Engineer: The target is a DUF6922 domain-containing protein from Candidatus Roizmanbacteria.

Target sequence: MPNSLPLGFQKYFWDTDLKIINPKKNAVYVVERLLEWGDAKTIHWLENAYGRTYLKKIIIKTRRLSPKSANFYAHFYLINPKRILCLQKGFPQKQRTIWNRWVN

Starting nanobody, numbered sequentially along the chain: QVKLEESGGGSVQAGGSLRLSCAASGHTSSNTLMGWFRQVPGKEREGVARIWRSSGSTWYADSVRDRFTISQDNAKNTVYLQMNSLKLEDTAIYYCTLLKLKRPNFGFEPPVWGQGTQVTVSS

Backbone model:
Amino acid sequence: MPNSLPLGFQKYFWDTDLKIINPKKNAVYVVERLLEWGDAKTIHWLENAYGRTYLKKIIIKTRRLSPKSANFYAHFYLINPKRILCLQKGFPQKQRTIWNRWVN
Amino acid sequence: QVKLEESGGGSVQAGGSLRLSCAASGHTSSNTLMGWFRQVPGKEREGVARIWRSSGSTWYADSVRDRFTISQDNAKNTVYLQMNSLKLEDTAIYYCTLLKLKRPNFGFEPPVWGQGTQVTVSS
Repeated sequence: MPNSLPLGFQKYFWDTDLKIINPKKNAVYVVERLLEWGDAKTIHWLENAYGRTYLKKIIIKTRRLSPKSANFYAHFYLINPKRILCLQKGFPQKQRTIWNRWVN
Repeated sequence: QVKLEESGGGSVQAGGSLRLSCAASGHTSSNTLMGWFRQVPGKEREGVARIWRSSGSTWYADSVRDRFTISQDNAKNTVYLQMNSLKLEDTAIYYCTLLKLKRPNFGFEPPVWGQGTQVTVSS
């Protein structure tokens, strides 16, 4: 487990100083942000830091992934989409992030 | 690499109008959203309005619909937010925001944010 985020990840955390983010203590926040906004290199970093089992848990339970991102990870990790909260029919639009309405 | 420069903020009485501008510099493409979020201290940023550069398609938050109008000048890489009938609750820091579609997964690259411009509406 790394003690800090790579310096190049600051762009993914526009609302917080990277130096105060603890990858262990703030794991859910870090994983959710990087899964939604990161790229392939970032996904590799997440797998090395947290492991695939933990990432799959977050993907299934999170309320903060867009449908496009959640679908991507369902295919990428072979997760049954019916298990993913953000992909379930009836998932309330007002529970989605501030980005959901702005980008749609 | 893309930078956003905002202008047009200030103070105005309720019922008044302001026009915000946001100029993008650096390399941009037609697969780009531009617009505004706003933030009251102690609260999360809230989307206000945005426009797709390619199609001109717009979106507005319910709280500003019919009072605010977003538009663009493609030649200047600039978007404008015309804010009419301003209310006390419109007081906030307004951040110009740019999202670019990323490859290959059709998500977005991380947002680019302007420095923020204060809008203050007084009674």

Analyst: All structures and binding effects here are computed predictions, not measurements.

Engineer: What does K102E+F108Y+E109F do to the nanobody in the first trial?

Analyst: The modelled interface holds about level, so the starting design stays. In CDR3, Glu102 loses the hydrogen bond Lys102 makes to the target's Gly38 backbone. Tyr108 leaves the target's Val103 to lie against Glu36, Trp37, Ser66 and Lys68, forming a backbone hydrogen bond with Glu36. Position 109 only grazes the target either way. Gains and losses may cancel.

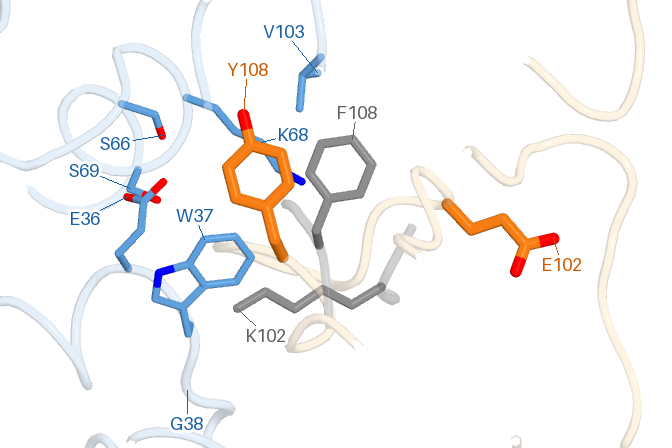
F108Y and K102E near target Glu36, Gly38, Lys68 and Val103, with old side chains gray, new ones orange and target residues blue. Throughout, dashed lines are the polar contacts of just the one model drawn; the text counts only contacts that most of the models share.

Engineer: What about K100N+K102E?

Analyst: The modelled interface deteriorates sharply, and the nanobody has no reliable placement. Its Lys100 has no steady target contact to lose, while Lys102 bonds to the target's Gly38. The previous trial tolerates K102E in different company, so that bond alone doesn't explain the result.

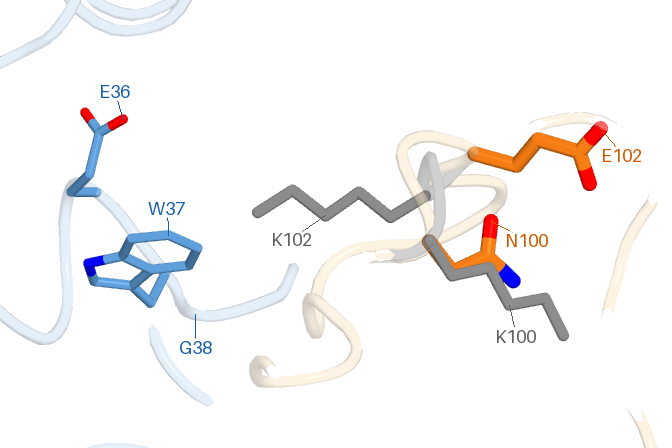
K100N+K102E overlaid on the earlier pose, near target Glu36, Trp37 and Gly38.

Engineer: How does T97S+F106S+P110F fare?

Analyst: There is a large deterioration, with no dependable model of the complex. The binder's Thr97 normally rests on target Trp99 and Trp102, and Pro110 on target Lys11 and Tyr12, while Phe106 just brushes the target. Removing threonine's methyl group or proline's backbone constraint could unsettle CDR3.

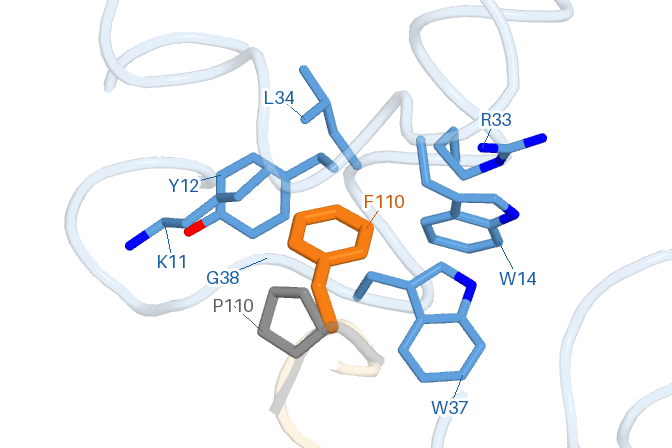
P110F overlaid on the earlier pose, near target Lys11, Tyr12 and Trp14.

Engineer: And R50F+W59F+K102M?

Analyst: The modelled interface deteriorates badly, leaving the pose uncertain. In CDR2, Arg50 hydrogen-bonds to the backbone of target Trp102 and Asn104, which a phenylalanine side chain cannot do. Trp59 covers target Arg101 and Trp102, where a smaller ring would offer less surface. Lys102 is replaced too, so no single change takes the blame.

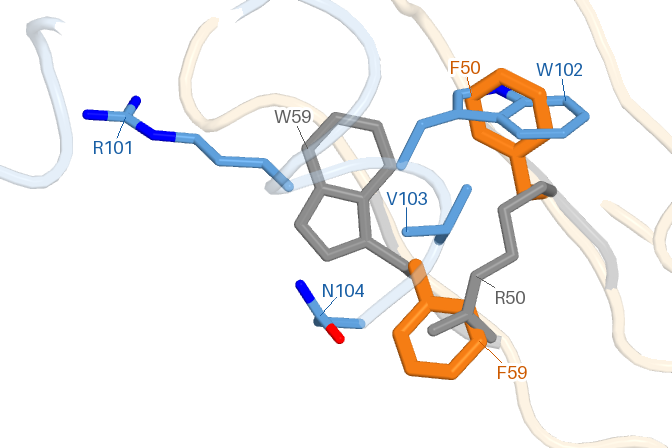
R50F and W59F overlaid on the earlier pose, near target Arg101, Trp102 and Asn104.

Engineer: What happens with L99M+P111L?

Analyst: A steep deterioration follows, and no trustworthy pose emerges. The binder's Leu99 sits against target Trp37, Trp99 and Trp102, and Pro111 against target Trp14, Trp37 and Trp99. Both replacements are hydrophobic, which suggests that shape or loop rigidity also matters among these tryptophans.

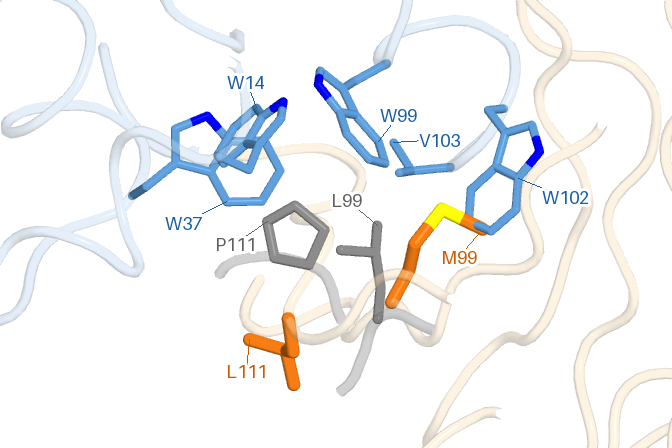
L99M+P111L overlaid on the earlier pose, among target Trp14, Trp37, Trp99 and Trp102.

Engineer: Suppose the changes are G35R+L99G?

Analyst: The modelled interface deteriorates severely, with no convincing placement. Gly35 in CDR1 lies at the edge of target Trp102, where arginine may not fit. Glycine at binder position 99 also removes the side chain that meets three target tryptophans.

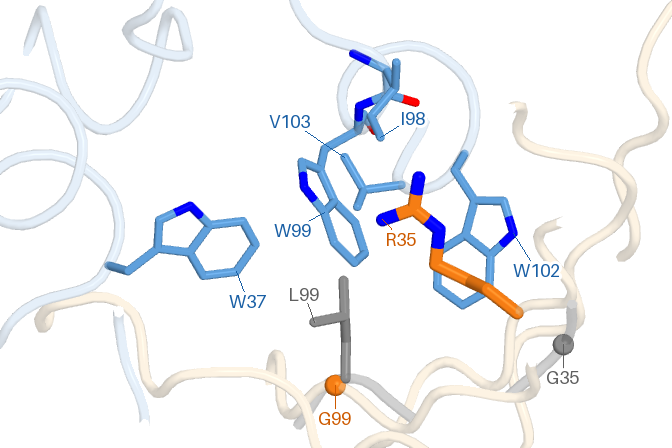
G35R+L99G overlaid on the earlier pose, near target Trp37, Trp99 and Trp102.

Engineer: What does G35S+R50S give?

Analyst: It gives a large deterioration and an unresolved pose. Serine at binder position 50 is probably too short to reproduce arginine's hydrogen bonds or its packing against target Trp102. Even a small side chain at 35 might also crowd that tryptophan.

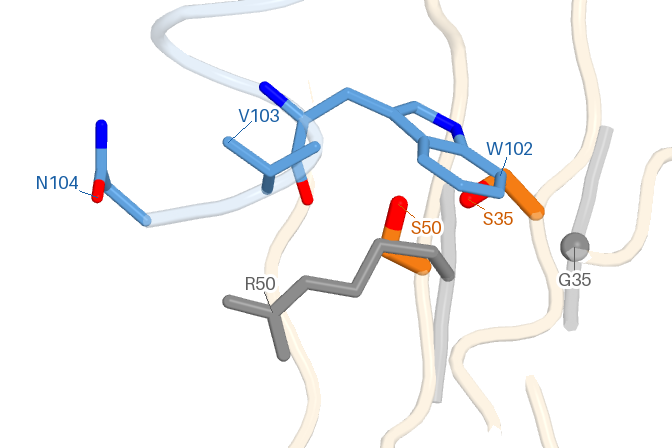
G35S+R50S overlaid on the earlier pose, near target Trp102, Val103 and Asn104.

Engineer: How about F108Y+P111D?

Analyst: The modelled interface deteriorates heavily, and the pose becomes unreliable. Aspartate would put a charge where the binder's Pro111 meets three target tryptophans, and burying a charge is costly. That is a plausible cause, though Phe108's contact with target Val103 may be disturbed as well.

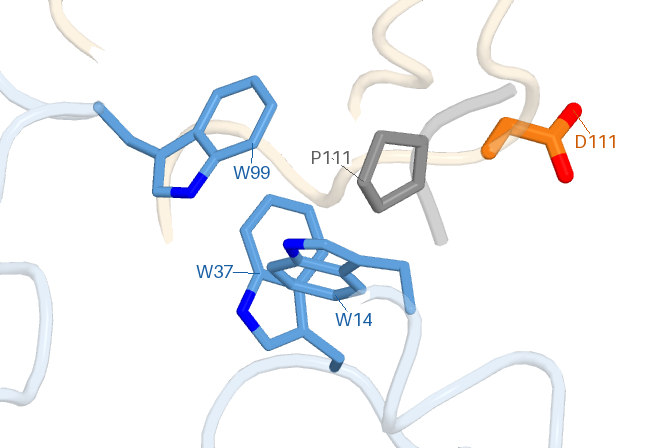
P111D overlaid on the earlier pose, beside target Trp14, Trp37 and Trp99.

Engineer: What comes of L33P+E109F?

Analyst: The modelled interface improves, making this the best design so far. In CDR1, Pro33 keeps Leu33's contact with target Trp102 but gives up Val103, whose backbone now takes a hydrogen bond from the binder's Trp52. Framework Glu44 stops touching target Ile98, and Phe109 only skims target Trp37, as glutamate does. Proline may help position the neighbouring loops, but the two changes share the credit.

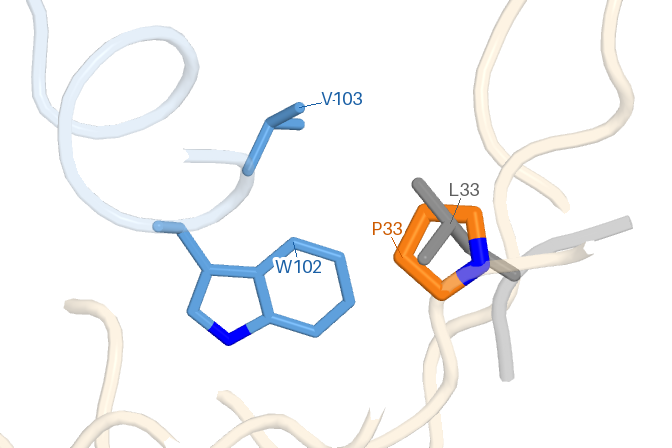
L33P beside target Trp102 and Val103.

Engineer: On that design, what does K102E+F106W+F108Y do?

Analyst: The modelled interface deteriorates sharply, with no firm placement. These changes replace the binder residues that bond to target Gly38, brush Lys68 and rest on Val103. Two of them are tolerated in the first trial, so the bulkier Trp106 or the altered background may be responsible.

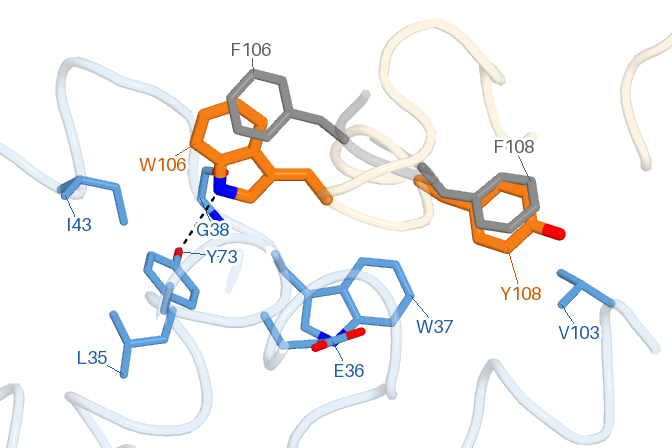
F106W and F108Y near target Glu36, Trp37, Ile43 and Val103.

Engineer: And T28I+G107F?

Analyst: The modelled interface improves, and both changes join the best design so far. Where the binder's Gly107 scarcely reaches target Lys68, Phe107 lies against Lys68, Ser69 and Phe72. Binder Asn105 and Phe106 also gain backbone hydrogen bonds to Lys68. An aromatic ring suits a phenylalanine and the hydrocarbon stem of a lysine. Position 28 makes no steady contact before or after, so Phe107 is the likelier contributor, though it isn't tested alone.

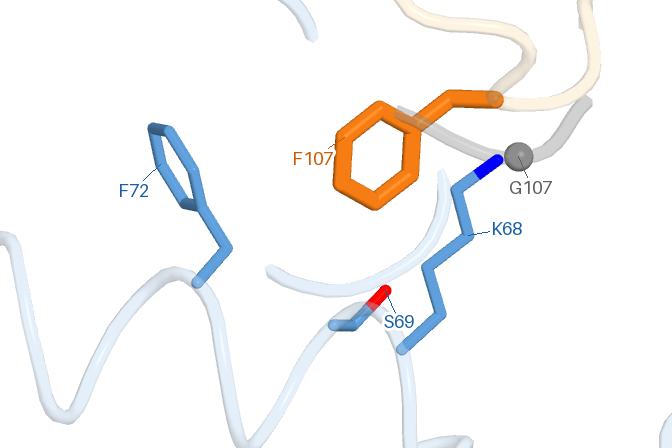
G107F beside target Lys68, Ser69 and Phe72.

Engineer: What is the effect of L99F+P111I?

Analyst: The deterioration is large, and the complex cannot be modelled with confidence. Larger hydrophobic side chains may not fit where the binder's Leu99 and Pro111 nestle among the target's tryptophans. As with L99M+P111L, the two effects cannot be separated.

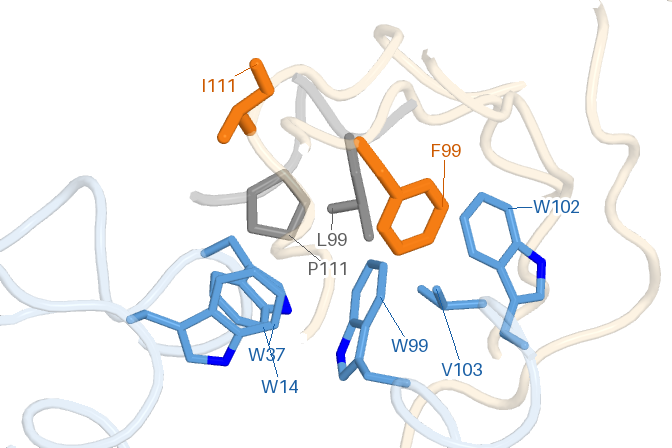
L99F+P111I overlaid on the earlier pose, among target Trp14, Trp37, Trp99 and Trp102.

Engineer: What about W52R+F106N+F108Y?

Analyst: The modelled interface deteriorates steeply, leaving no credible pose. Beforehand, the binder's Trp52 bonds to the target's Val103 backbone, Phe108 rests on that same valine, and Phe106's backbone bonds to target Lys68. These contacts alone don't show which change is costly.

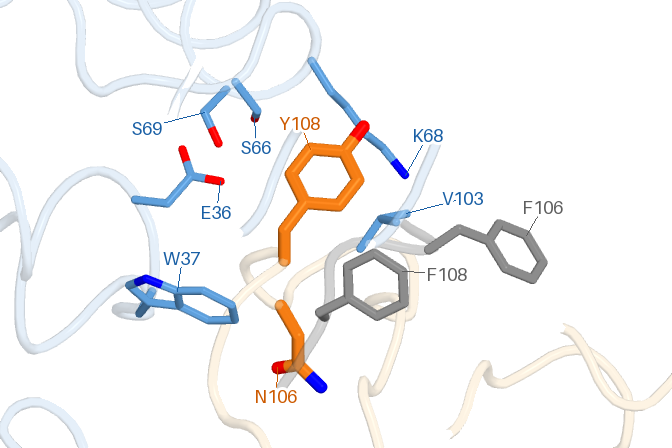
F106N and F108Y overlaid on the earlier pose, near target Trp37, Lys68 and Val103.

Engineer: And T32Y+W52R+F106N?

Analyst: Here the modelled interface improves, and this becomes the best design so far. The binder's Arg52 preserves the hydrogen bond to target Val103, and Asn106 keeps the backbone bond to Lys68, which needs no aromatic ring. Tyr32, like Thr32, has no steady target contact, so the contacts don't explain the gain. The contrast with the previous trial casts suspicion on F108Y, although T32Y differs too.

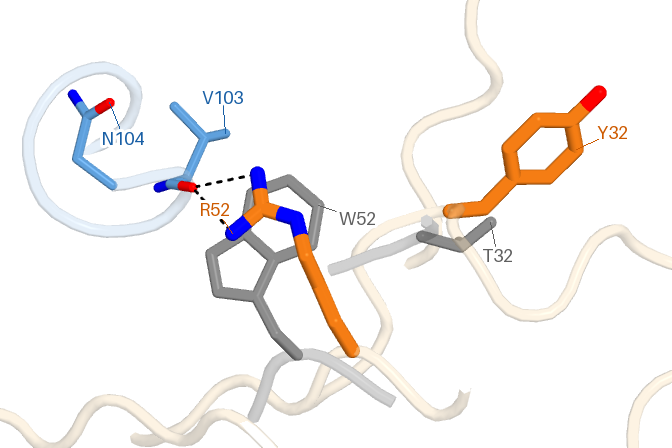
T32Y and W52R, shown with target Val103 and Asn104.

Engineer: How does F107Y+F108Y compare?

Analyst: The modelled interface deteriorates greatly. The binder's Tyr107 gains a hydrogen bond to the target's Lys68 backbone and still lies against that residue, but loses Ser69 and Phe72. Tyr108 stays on target Val103. The new bond may be poor compensation for lost packing, and either hydroxyl could be costly to bury.

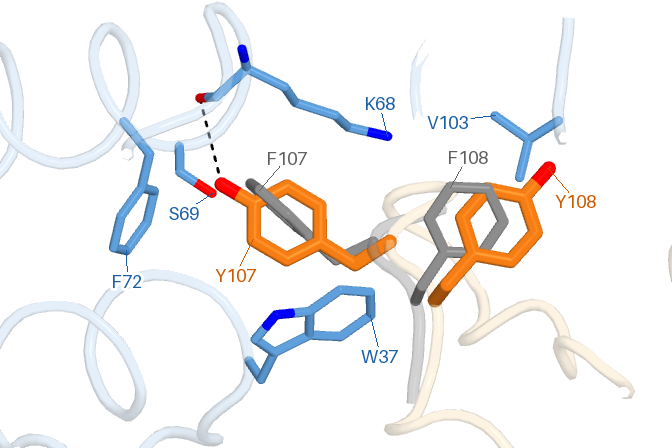
F107Y+F108Y near target Lys68, Ser69, Phe72 and Val103.

Engineer: What happens with R52N+F108I?

Analyst: A severe deterioration results, with the placement in doubt. Both binder positions contact target Val103. Asparagine may be too short for the hydrogen bond that tryptophan and arginine each make, and branched isoleucine may not replace a flat ring.

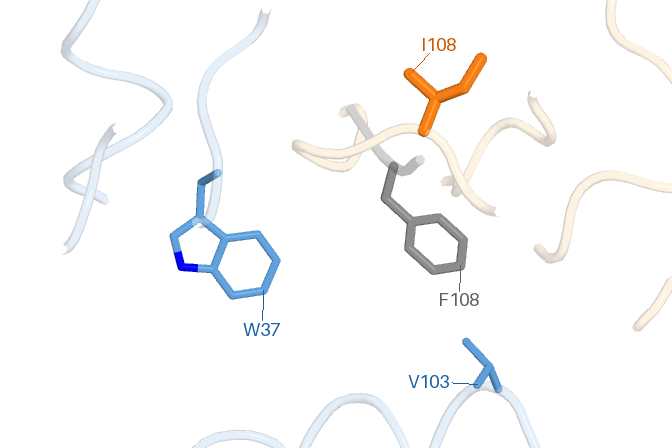
F108I overlaid on the earlier pose, near target Trp37 and Val103.

Engineer: Which design is best overall?

Analyst: The one carrying T28I+T32Y+L33P+W52R+F106N+G107F+E109F. Its modelled interface is confidently placed and greatly improved over the start.

Final sequence: QVKLEESGGGSVQAGGSLRLSCAASGHISSNYPMGWFRQVPGKEREGVARIRRSSGSTWYADSVRDRFTISQDNAKNTVYLQMNSLKLEDTAIYYCTLLKLKRPNNFFFPPVWGQGTQVTVSS

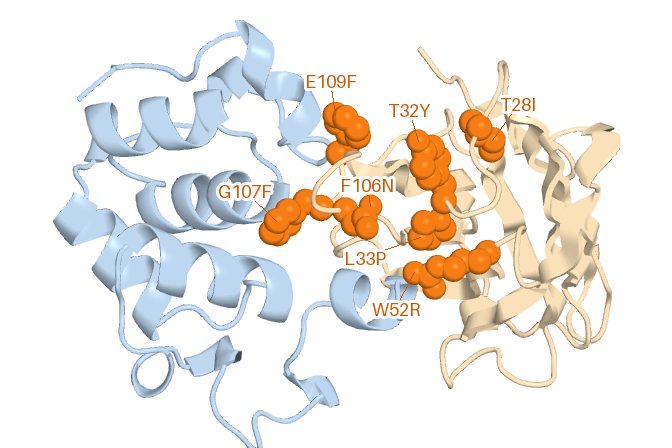
The final complex, with the target pale blue, the binder pale orange and side chains that differ from the start as orange spheres.

Engineer: So what does this target want from a binder?

Analyst: The predictions favor closely fitting, largely nonpolar cover for its tryptophans at 14, 37, 99 and 102. The binder supplies this through Pro33, Trp59, Thr97, Leu99 and Pro111, plus framework Phe37 and Trp113, while Pro110 covers target Lys11 and Tyr12.

They also favor hydrogen bonds to the target's backbone, from long donors at binder positions 50 and 52 to the Trp102–Asn104 stretch, and from the binder's Lys102 to Gly38. Main-chain bonds add support, linking binder 36 and 49 to target Trp102, and binder 105 and 106 to target Lys68. Phenylalanine is favored at binder 107, against target Lys68, Ser69 and Phe72, and at 108, against Val103.

The changes to avoid, all judged in combinations, are reshaping the binder's Leu99 or Pro111, adding a side chain at Gly35, replacing Arg50, shortening residue 52, and exchanging Phe107 and Phe108 for tyrosines.